# Fitting a Nanobody to the Helices of TetR

## The starting design and where it sits

The target is the regulatory protein TetR from Cyanobacteriota, a member of a well-known family of bacterial transcription regulators. The binder is a nanobody, a single antibody domain that grips with three loops, CDR1 to CDR3. The structures and outcomes described here were all computed by a prediction model; none has been tested in the laboratory. Numbering runs sequentially along each chain.

Target sequence: MENKTALKILDVAQDMVRNRGYSAFSYADIAAEVGIRKASIHYHFASKDDLVRSLVQRYRANMSRDCDWISHYSERLDIRLMQFVGLYRDGLDKKQICLCAMLSADFAVLPEATKEEIQAFFQETETWLTELLQKGESNRLWACRPSAQAEAKGLIALLQGSQLIARSSANPAETFDNIVRPLLAAKFSLQY

Starting nanobody: QVQLVESGGGLVQAGGSLRLSCAASGFTLSNYINRWYRQAPGKEREWVAAIGRFGGFTYYADSVKGRFTISRDNAKNTVYLQMNSLKPEDTAVYYCNVLVVYGAPDEEDYWGQGTQVTVSA

Computed backbone of the complex, before any changes:
């Protein structure tokens, strides 16, 4: 129950970072949006670095949870891949992109602990996707060249880069789809 | 305060439809996986449907596939369960659930108070 204000702070801060990045928001901005004093934010998160590290930890854990749900409840490997790609489409109408991609643009100013969390996020995501792509290749759904791991790295980079291009356009979700859909269809025979 | 409030339950004849709503306050639903559960008299609570964060994916228990649809309106911070072709065995208290994941292993389930659905033959 004590975590309820912390959850609202995290939700608001996540939206701000996904839109503005690390450098362009302040505790004053969060306080105004949540309707609390800055001191209340400092009580829960002593510094901006502490807040941002907590955001990454939460985002990482929630990505893992999403991937677990996809694995457990989608039997078709092509549907799993489409659902994974769909995780990167969310928030684009608000010009929001992956938290870790936004923070990677500010990487030089991040504390080491936060850098480690971002690295873990990308490593865990790549590992999950590599396993999915490898299973699909083993089942003759697609070919991975030079490897499932290389394809997973490339796909994550494509999705992140497509978000960056899309967020700057007049129609972000449409722009994202127009970049990603033909490439996925050509490489993995996906429809989304 | 973090709160989940279900509504839309009631009495309906077999073959009928109901739409359940779960309005959330104190946090943003789309940051977490949202789920519907139900509990019939004398039975254990069972999972019915889930919707992923960021509007990504939906899942259903086999017993409700094709009849029930989960959806979310992010602007209203509300998750819905559209129940069509209702059967007497769908009679239960329906619960909204959100799994809040702070970081491994730190997670917490939030539950609504439940809403009764009764399907008469």
């Amino acid at each position: 129950m004590e975590n309820k204000t912390a959850l609202k702070i995290l939700d608001v801060a996540q939206d701000m970072v996904r839109n503005r990045g690390y450098s362009a928001f302040s505790y004053a901005d969060i306080a105004a949006e949540v309707g609390i004093r800055k001191a209340s934010i400092h009580y829960h998160f002593a510094s901006k670095d502490d807040l941002v590290r907590s955001l990454v930890q939460r985002y990482r854990a929630n990505m893992s949870r999403d991937c677990d749900w996809i694995s457990h409840y989608s039997e078709r490997l092509d549907i799993r891949l489409m659902q994974f790609v769909g995780l990167y489409r969310d928030g684009l109408d608000k010009k929001q992109i992956c938290l870790c991609a936004m923070l990677s643009a500010d990487f030089a100013v991040l504390p080491e602990a936060t850098k480690e969390e971002i690295q873990a996020f990308f490593q865990e995501t790549e590992t999950w996707l590599t396993e999915l792509l490898q299973k699909g290749e083993s089942n003759r759904l697609w070919a991975c060249r030079p490897s499932a791991q290389a394809e997973a790295k490339g796909l994550i980079a494509l999705l992140q880069g497509s978000q960056l291009i899309a967020r700057s356009s007049a129609n972000p979700a449409e722009t994202f789809d127009n970049i990603v859909r033909p490439l996925l269809a050509a490489k993995f025979s996906l429809q989304y | 305060q973090v709160q989940l409030v279900e509504s839309g339950g009631g009495l309906v004849q077999a073959g009928g439809s109901l739409r359940l709503s779960c309005a959330a306050s104190g946090f943003t639903l789309s940051n977490y996986i949202n789920r519907w559960y139900r509990q019939a008299p004398g039975k254990e609570r069972e999972w019915v449907a889930a919707i992923g964060r960021f509007g990504g994916f939906t899942y259903y228990a086999d017993s409700v596939k094709g009849r029930f649809t989960i959806s979310r309106d992010n602007a209203k911070n509300t998750v819905y369960l559209q129940m069509n072709s209702l059967k007497p065995e769908d009679t239960a208290v329906y619960y909204c659930n959100v799994l809040v994941v702070y970081g491994a292993p730190d997670e917490e389930d939030y539950w609504g108070q439940g809403t009764q659905v009764t399907v008469s033959a």

The starting design lay across a mostly helical surface. At its center was the target's W69, touched by the binder's I33, R35, W47, A50 and Y59. CDR1 reached the target's D11 through T28, N31 and Y32. In CDR2, R53 formed a salt bridge with the target's D66, while F57 sat among I70, Q83 and L87. CDR3 ran from the target's L7 to its R65, where E107 made a second salt bridge. This was the first baseline; each trial below was compared with the best design so far.

## CDR1 and CDR2 on the helices

Trial 1 combined G26->Q/R53->K/G55->E, one substitution in CDR1 and two in CDR2. Together they were predicted to destabilize the complex strongly, so the baseline stayed. R53 had bonded to the backbone of the target's N62 and paired with D66, while the two glycines made only slight contact. None of the three new side chains was placed with confidence. One possible reason is that E55 brought negative charge near the target's D90, but the trial cannot separate the three.

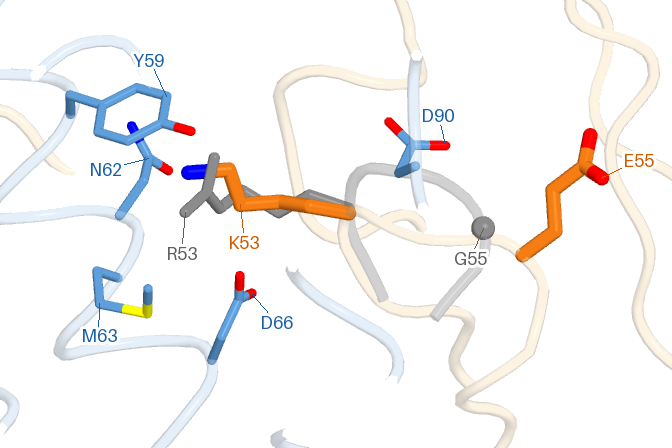
Close-up of R53->K and G55->E laid onto the starting design's pose, with old side chains gray, new ones orange and the target's Y59, N62, M63, D66 and D90 blue. In every panel, a dashed line is a polar contact in that particular model; the text follows the consensus of the predictions, so the two can differ.

Trial 2 made one CDR1 substitution, T28->V. It was expected to reduce affinity, and the baseline was kept. T28 had rested against the target's D11 and bonded to it through its own backbone; V28 had no reliable position. Valine is close to threonine in size but lacks the hydroxyl, so a greasy side chain probably suited the charged D11 less well.

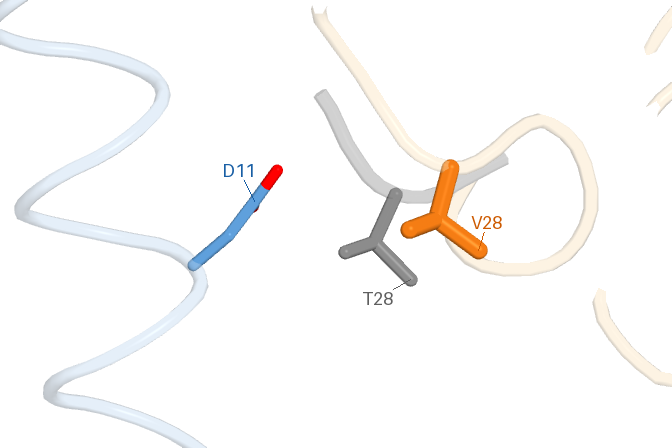
Close-up of T28->V beside the target's D11.

Trial 3 changed R35->Y, at the end of CDR1. The complex was predicted to be strongly destabilized, leaving the baseline in place. R35 had lain against the target's W69, and the model could not settle Y35 there. The swap removed a positive charge from beside an aromatic ring, a pairing that is often favorable, which may be part of the cost.

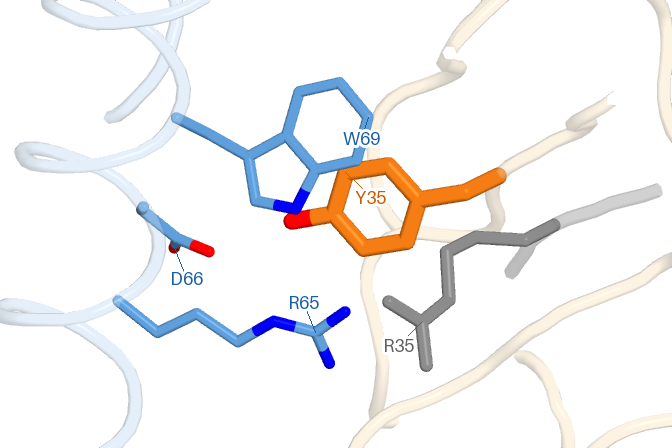
Close-up of R35->Y with the target's R65, D66 and W69.

Trial 4 replaced a CDR2 aromatic with a flexible side chain, F57->M. Affinity was expected to fall, and the substitution was not carried forward. F57 had packed against the target's D66, I70, Q83 and L87, whereas M57 was not confidently placed. Both residues are nonpolar, so the loss of the flat, rigid ring is the likelier explanation.

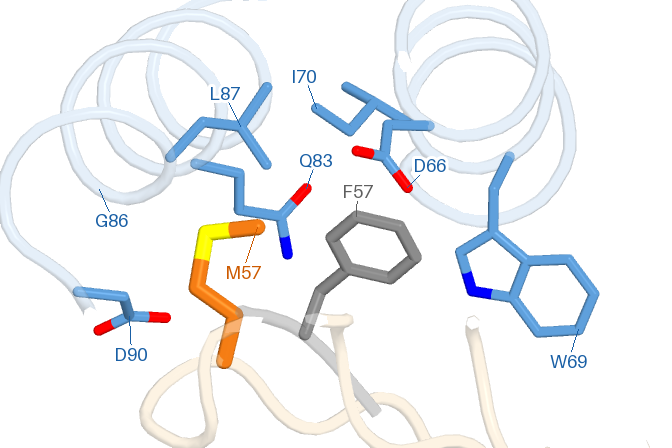
Close-up of F57->M with the target's D66, W69, I70, Q83, G86, L87 and D90.

Trial 5 returned to the end of CDR1 with R35->W. This too was predicted to destabilize the complex, though less severely than tyrosine had, and the baseline stood. The arginine's contact with the target's W69 was again replaced by a side chain of uncertain position. Like tyrosine, tryptophan offered a ring but no positive charge, which fits the same inference.

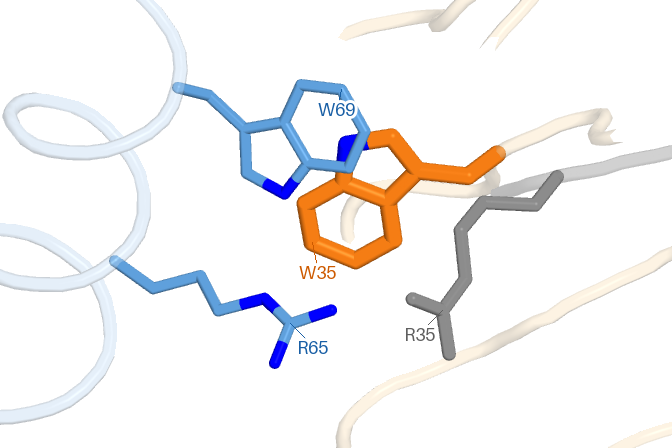
Close-up of R35->W with the target's R65 and W69.

## The CDR2 tip beside N62 and D66

Trial 6 trimmed a long CDR2 side chain to a short one, R53->A. It was predicted to stabilize the complex strongly and became the new baseline. The arginine's salt bridge with the target's D66 and its bond to the backbone of N62 disappeared; A53 instead bonded to D66 through its own backbone. Nearby, the binder's N31 gained a backbone bond to the target's N62, F54 packed against N62, and Y32 against R58. I33 lost its contact with W69, and Y59 its bond to Q83. The smaller side chain may have let the loop settle closer, but the contacts alone do not account for so large a predicted gain.

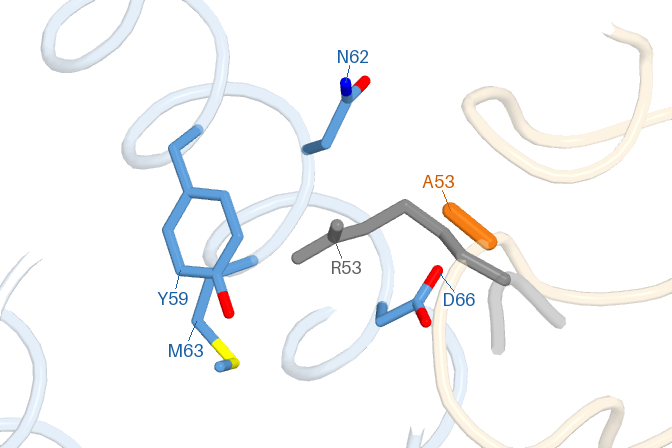
Close-up of R53->A with the target's Y59, N62, M63 and D66.

Trial 7 altered the neighboring CDR2 position, G52->S. The result was expected to reduce affinity, so the baseline did not change. Both G52 and S52 made only marginal contact with the target's D66. Elsewhere the binder's I33 regained W69 and A104 packed against Q57, so the listed contacts do not explain the predicted loss.

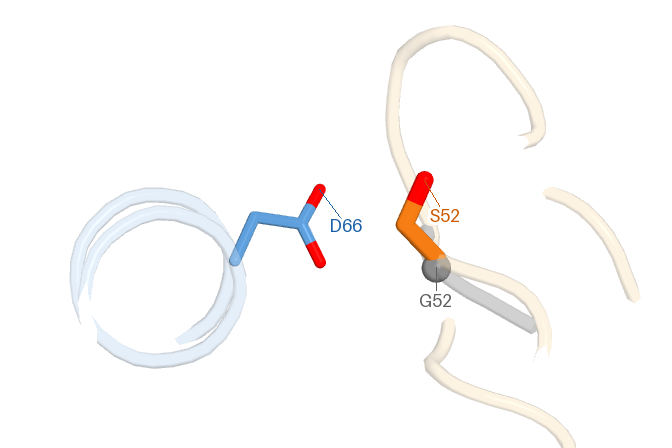
Close-up of G52->S near the target's D66.

## CDR3 beside R65 and Q57

Trial 8 exchanged a greasy CDR3 side chain for a polar one, L99->N. This was predicted to stabilize the complex, and N99 joined the baseline. L99 had merely rested against the target's R65, while N99 formed a hydrogen bond to it. A polar partner probably suits the charged arginine better than leucine did. The binder's I33 also regained its contact with W69.

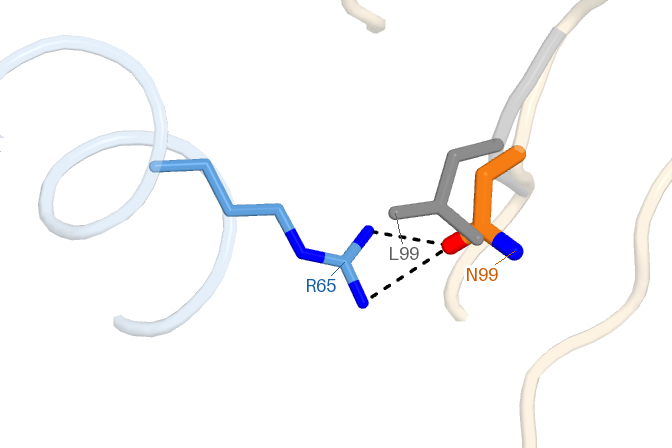
Close-up of L99->N with the target's R65.

Trial 9 placed an acidic residue further along CDR3, G103->D. Affinity was expected to drop sharply, and the baseline was retained. G103 had made slight contact with the target's S54 and Q57; D103 had no lasting contact with the target at all. The new charge apparently found no partner, though that alone hardly explains the size of the effect.

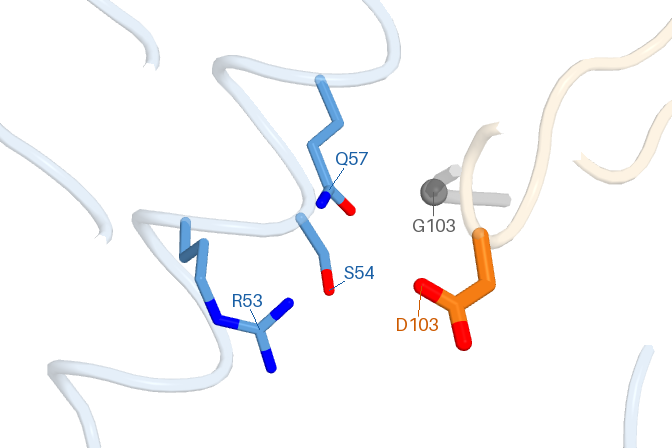
Close-up of G103->D with the target's R53, S54 and Q57.

Trial 10 joined G26->A/V100->T/A104->F, one substitution in CDR1 and two in CDR3. The set was predicted to be strongly destabilizing and was dropped. A26 stayed at the edge of the target's K4 and K8, and T100 still packed against L7. A104, however, had bonded to the target's Q57 through its backbone, and F104 kept no steady contact. The binder's V2, I33 and V101 also lost contacts, with K4, W69 and R58 respectively. The bulk of F104 may have disturbed the loop, but no single substitution can be blamed.

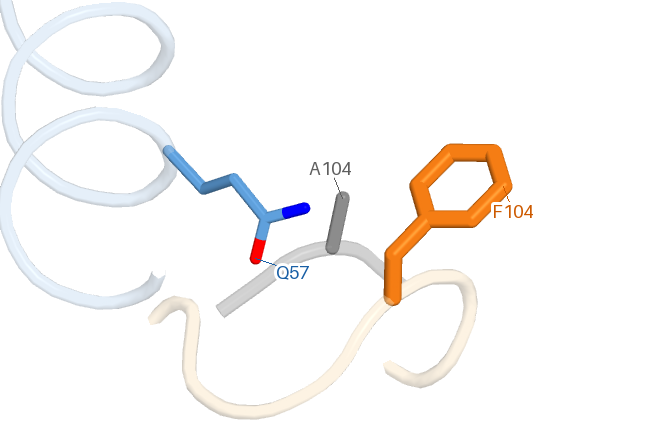
Close-up of A104->F with the target's Q57.

## CDR2 between D66 and W69

Trial 11 put a long, positively charged side chain in CDR2, G52->R. The complex was predicted to be strongly destabilized, and the baseline remained. G52 had only grazed the target's D66, and R52 had no dependable position. Opposite charge was evidently not enough here, perhaps because the side chain was too bulky to settle.

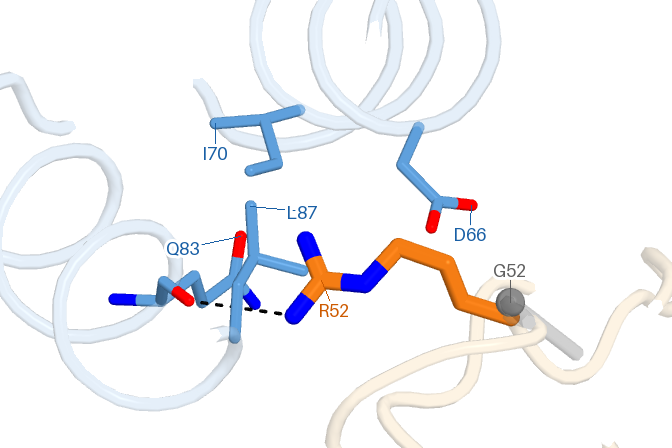
Close-up of G52->R with the target's D66, I70, Q83 and L87.

Trial 12 tried a smaller polar residue at the same place, G52->N. A large loss of affinity was expected, so nothing was carried forward. N52 did pack against the target's D66, and the binder's Y59 gained a bond to Q83, but Y32 lost its bond to D11. These contacts do not explain such a large predicted penalty.

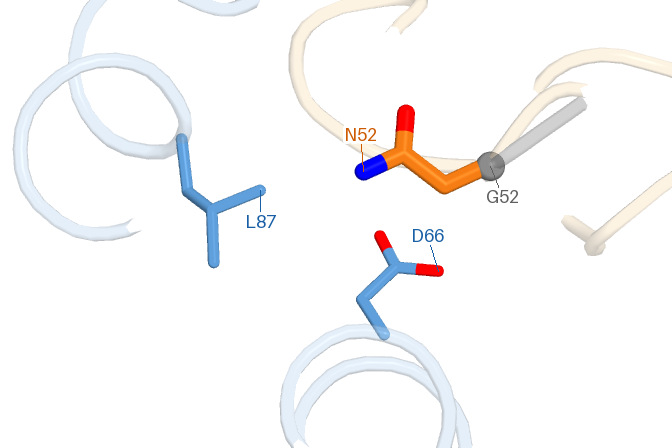
Close-up of G52->N with the target's D66 and L87.

Trial 13 spread three substitutions over the loops, T28->G/Y59->K/A104->V. Together they were predicted to destabilize the complex strongly, and the baseline held. T28 had contacted the target's D11, Y59 had packed against W69 and Y73, and A104 had bonded to Q57 through its backbone. All three replacements lacked a confident position. Trading an aromatic ring for a charged lysine beside W69 and Y73 is a plausible cost, but its share cannot be isolated.

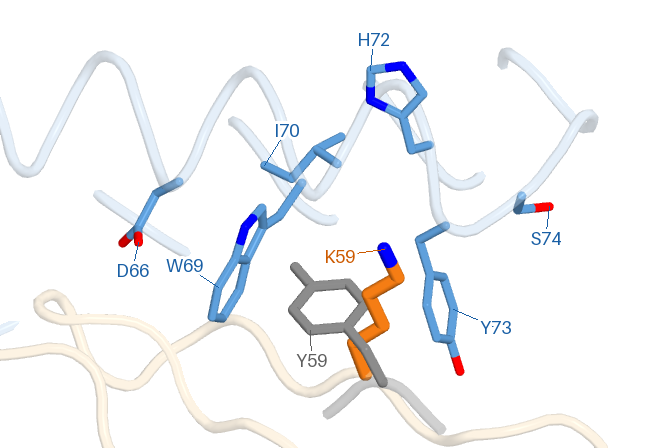
Close-up of Y59->K with the target's D66, W69, I70, H72, Y73 and S74.

Trial 14 kept an aromatic at the same CDR2 position, Y59->W. Predicted affinity was essentially unchanged, and the baseline was not replaced. W59 still packed against the target's W69 and Y73, and added I70 and a hydrogen bond to S74. The binder's Y102 gained a bond to N3, while Y32 lost one to D11. The larger ring evidently fit, and the gains and the loss may have roughly canceled.

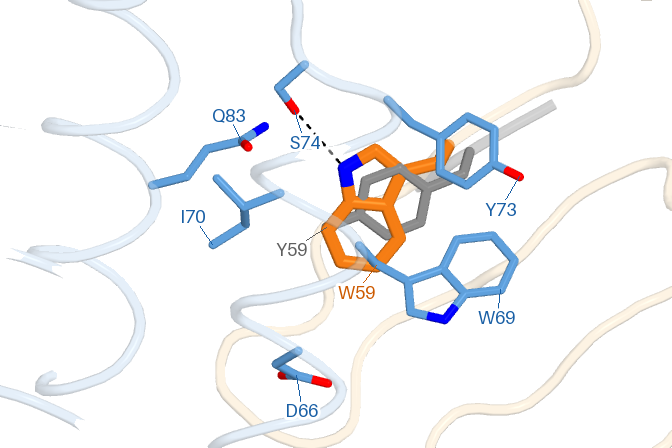
Close-up of Y59->W with the target's D66, W69, I70, Y73, S74 and Q83.

Trial 15 introduced a nonpolar side chain in CDR2, G52->L. It was expected to enhance affinity and was adopted as the new baseline. Where G52 had barely met the target's D66, L52 packed against both D66 and W69. Greasy contact with W69 is the likely benefit, one not seen with serine, asparagine or arginine. The binder's Y59 also gained a bond to Q83, and V101 packed against R65.

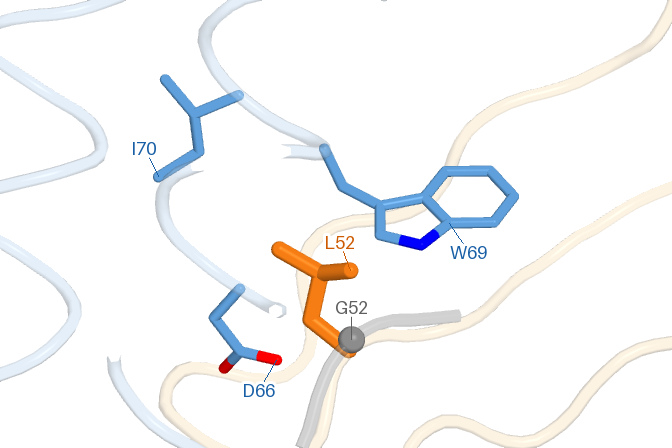
Close-up of G52->L with the target's D66, W69 and I70.

## From the CDR3 turn back to CDR1 and CDR2

Trial 16 repeated an earlier CDR3 substitution on the updated baseline, G103->D. This time the complex was predicted to be about as stable as before, and the baseline stayed put. G103 had skimmed the target's Q57 and R58; D103 touched only Q57, and lightly. The binder's Y110 gained a contact with L7. The contacts do not show why the predicted penalty vanished in this background.

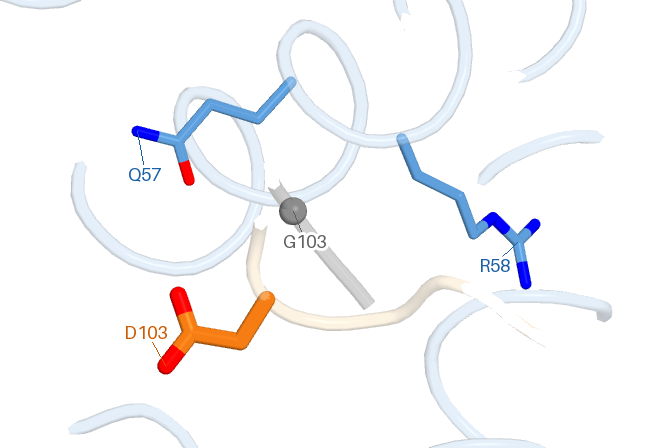
Close-up of G103->D on the updated baseline, with the target's Q57 and R58.

Trial 17 added a hydroxyl to a CDR2 ring, F57->Y. No meaningful change in affinity was expected, and F57 was retained. Y57 still packed against the target's Q83 and L87 but no longer G86, and its side chain bonded to the backbone of Q83. The binder's N99 also gained a backbone bond to R65. Keeping the ring probably preserved most of the fit.

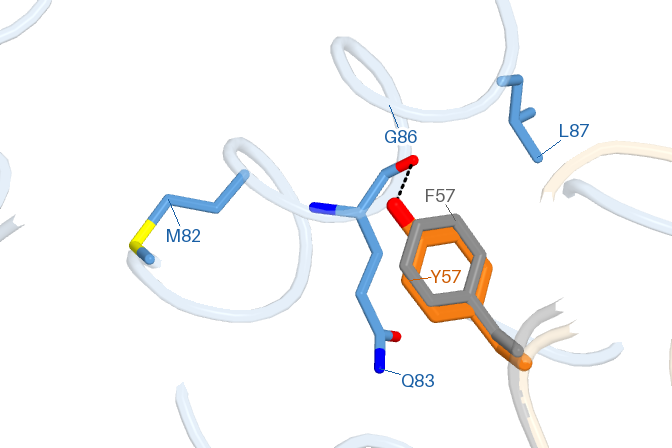
Close-up of F57->Y with the target's M82, Q83, G86 and L87.

Trial 18 combined Y32->W/F54->L/Y59->F, one substitution in CDR1 and two in CDR2. The set was predicted to stabilize the complex and entered the baseline as a whole. W32 gave up the tyrosine's bonds to the target's D11 and R58 and its contact with L7, but packed against R58 and N62. L54 kept most of its predecessor's contacts, including the backbone bond to D66. F59 lost the bond to Q83 yet packed against W69, I70 and Y73. The binder's G55 and N99 gained backbone bonds to D66 and R65, and Y102 reached L10, while V101 let go of R65. More nonpolar contact may have helped, but the three effects cannot be separated.

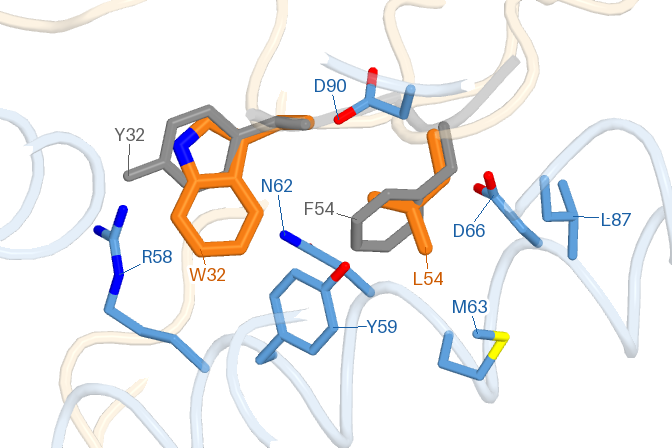
Close-up of F54->L and Y32->W with the target's R58, Y59, N62, M63, D66, L87 and D90.

That last combination gave the overall best design. It carried Y32->W, G52->L, R53->A, F54->L, Y59->F and L99->N, and was predicted to form a far more stable complex than the starting design.

Best design: QVQLVESGGGLVQAGGSLRLSCAASGFTLSNWINRWYRQAPGKEREWVAAILALGGFTFYADSVKGRFTISRDNAKNTVYLQMNSLKPEDTAVYYCNVNVVYGAPDEEDYWGQGTQVTVSA

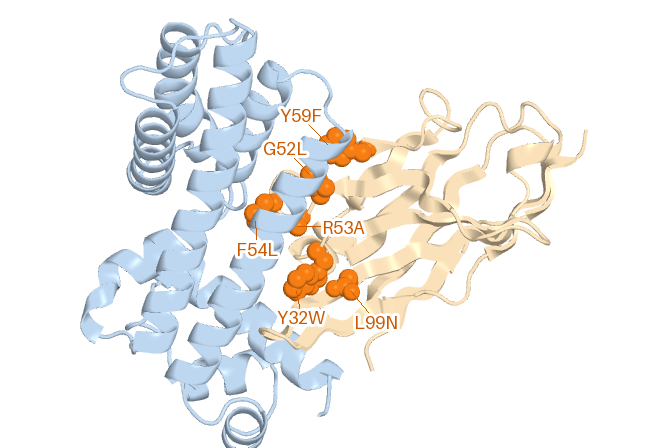
The whole final complex, with the target in pale blue, the binder in pale orange and the side chains that differ from the start as orange spheres.

## What this surface wants from a binder

The predictions favor a nonpolar, partly aromatic patch around the target's W69, I70 and Y73. Position 59 appears to want a ring: tryptophan was tolerated, phenylalanine arrived in a favorable set, and lysine in an unfavorable one. Position 57 also favors a ring, since tyrosine was neutral and methionine was not. Leucine is the choice at position 52, where serine, asparagine and arginine were all predicted to cost affinity. R35 is best left alone, as both aromatic replacements were unfavorable.

Near the target's D66, a complementary charge was no guarantee. Short alanine at position 53 was strongly favored over arginine, with D66 met by the loop's backbone instead. Lysine there, and glutamate at position 55, were seen only in a poor combination, so the case against each is weaker. W32 and L54 look compatible with the site, but their separate value is unknown.

At the target's charged edges, the predictions favor polar partners: asparagine at position 99 for R65, and threonine at position 28 near D11. E107 kept its salt bridge with R65 from start to finish, although it was never varied. In CDR3, V100 and Y102 cover the target's L7, and A104 holds Q57 through its backbone; larger residues at 104 appeared only in unfavorable sets, a reason for caution rather than a rule. Aspartate at position 103 offered no predicted gain in either background, and its cost depended on the rest of the design.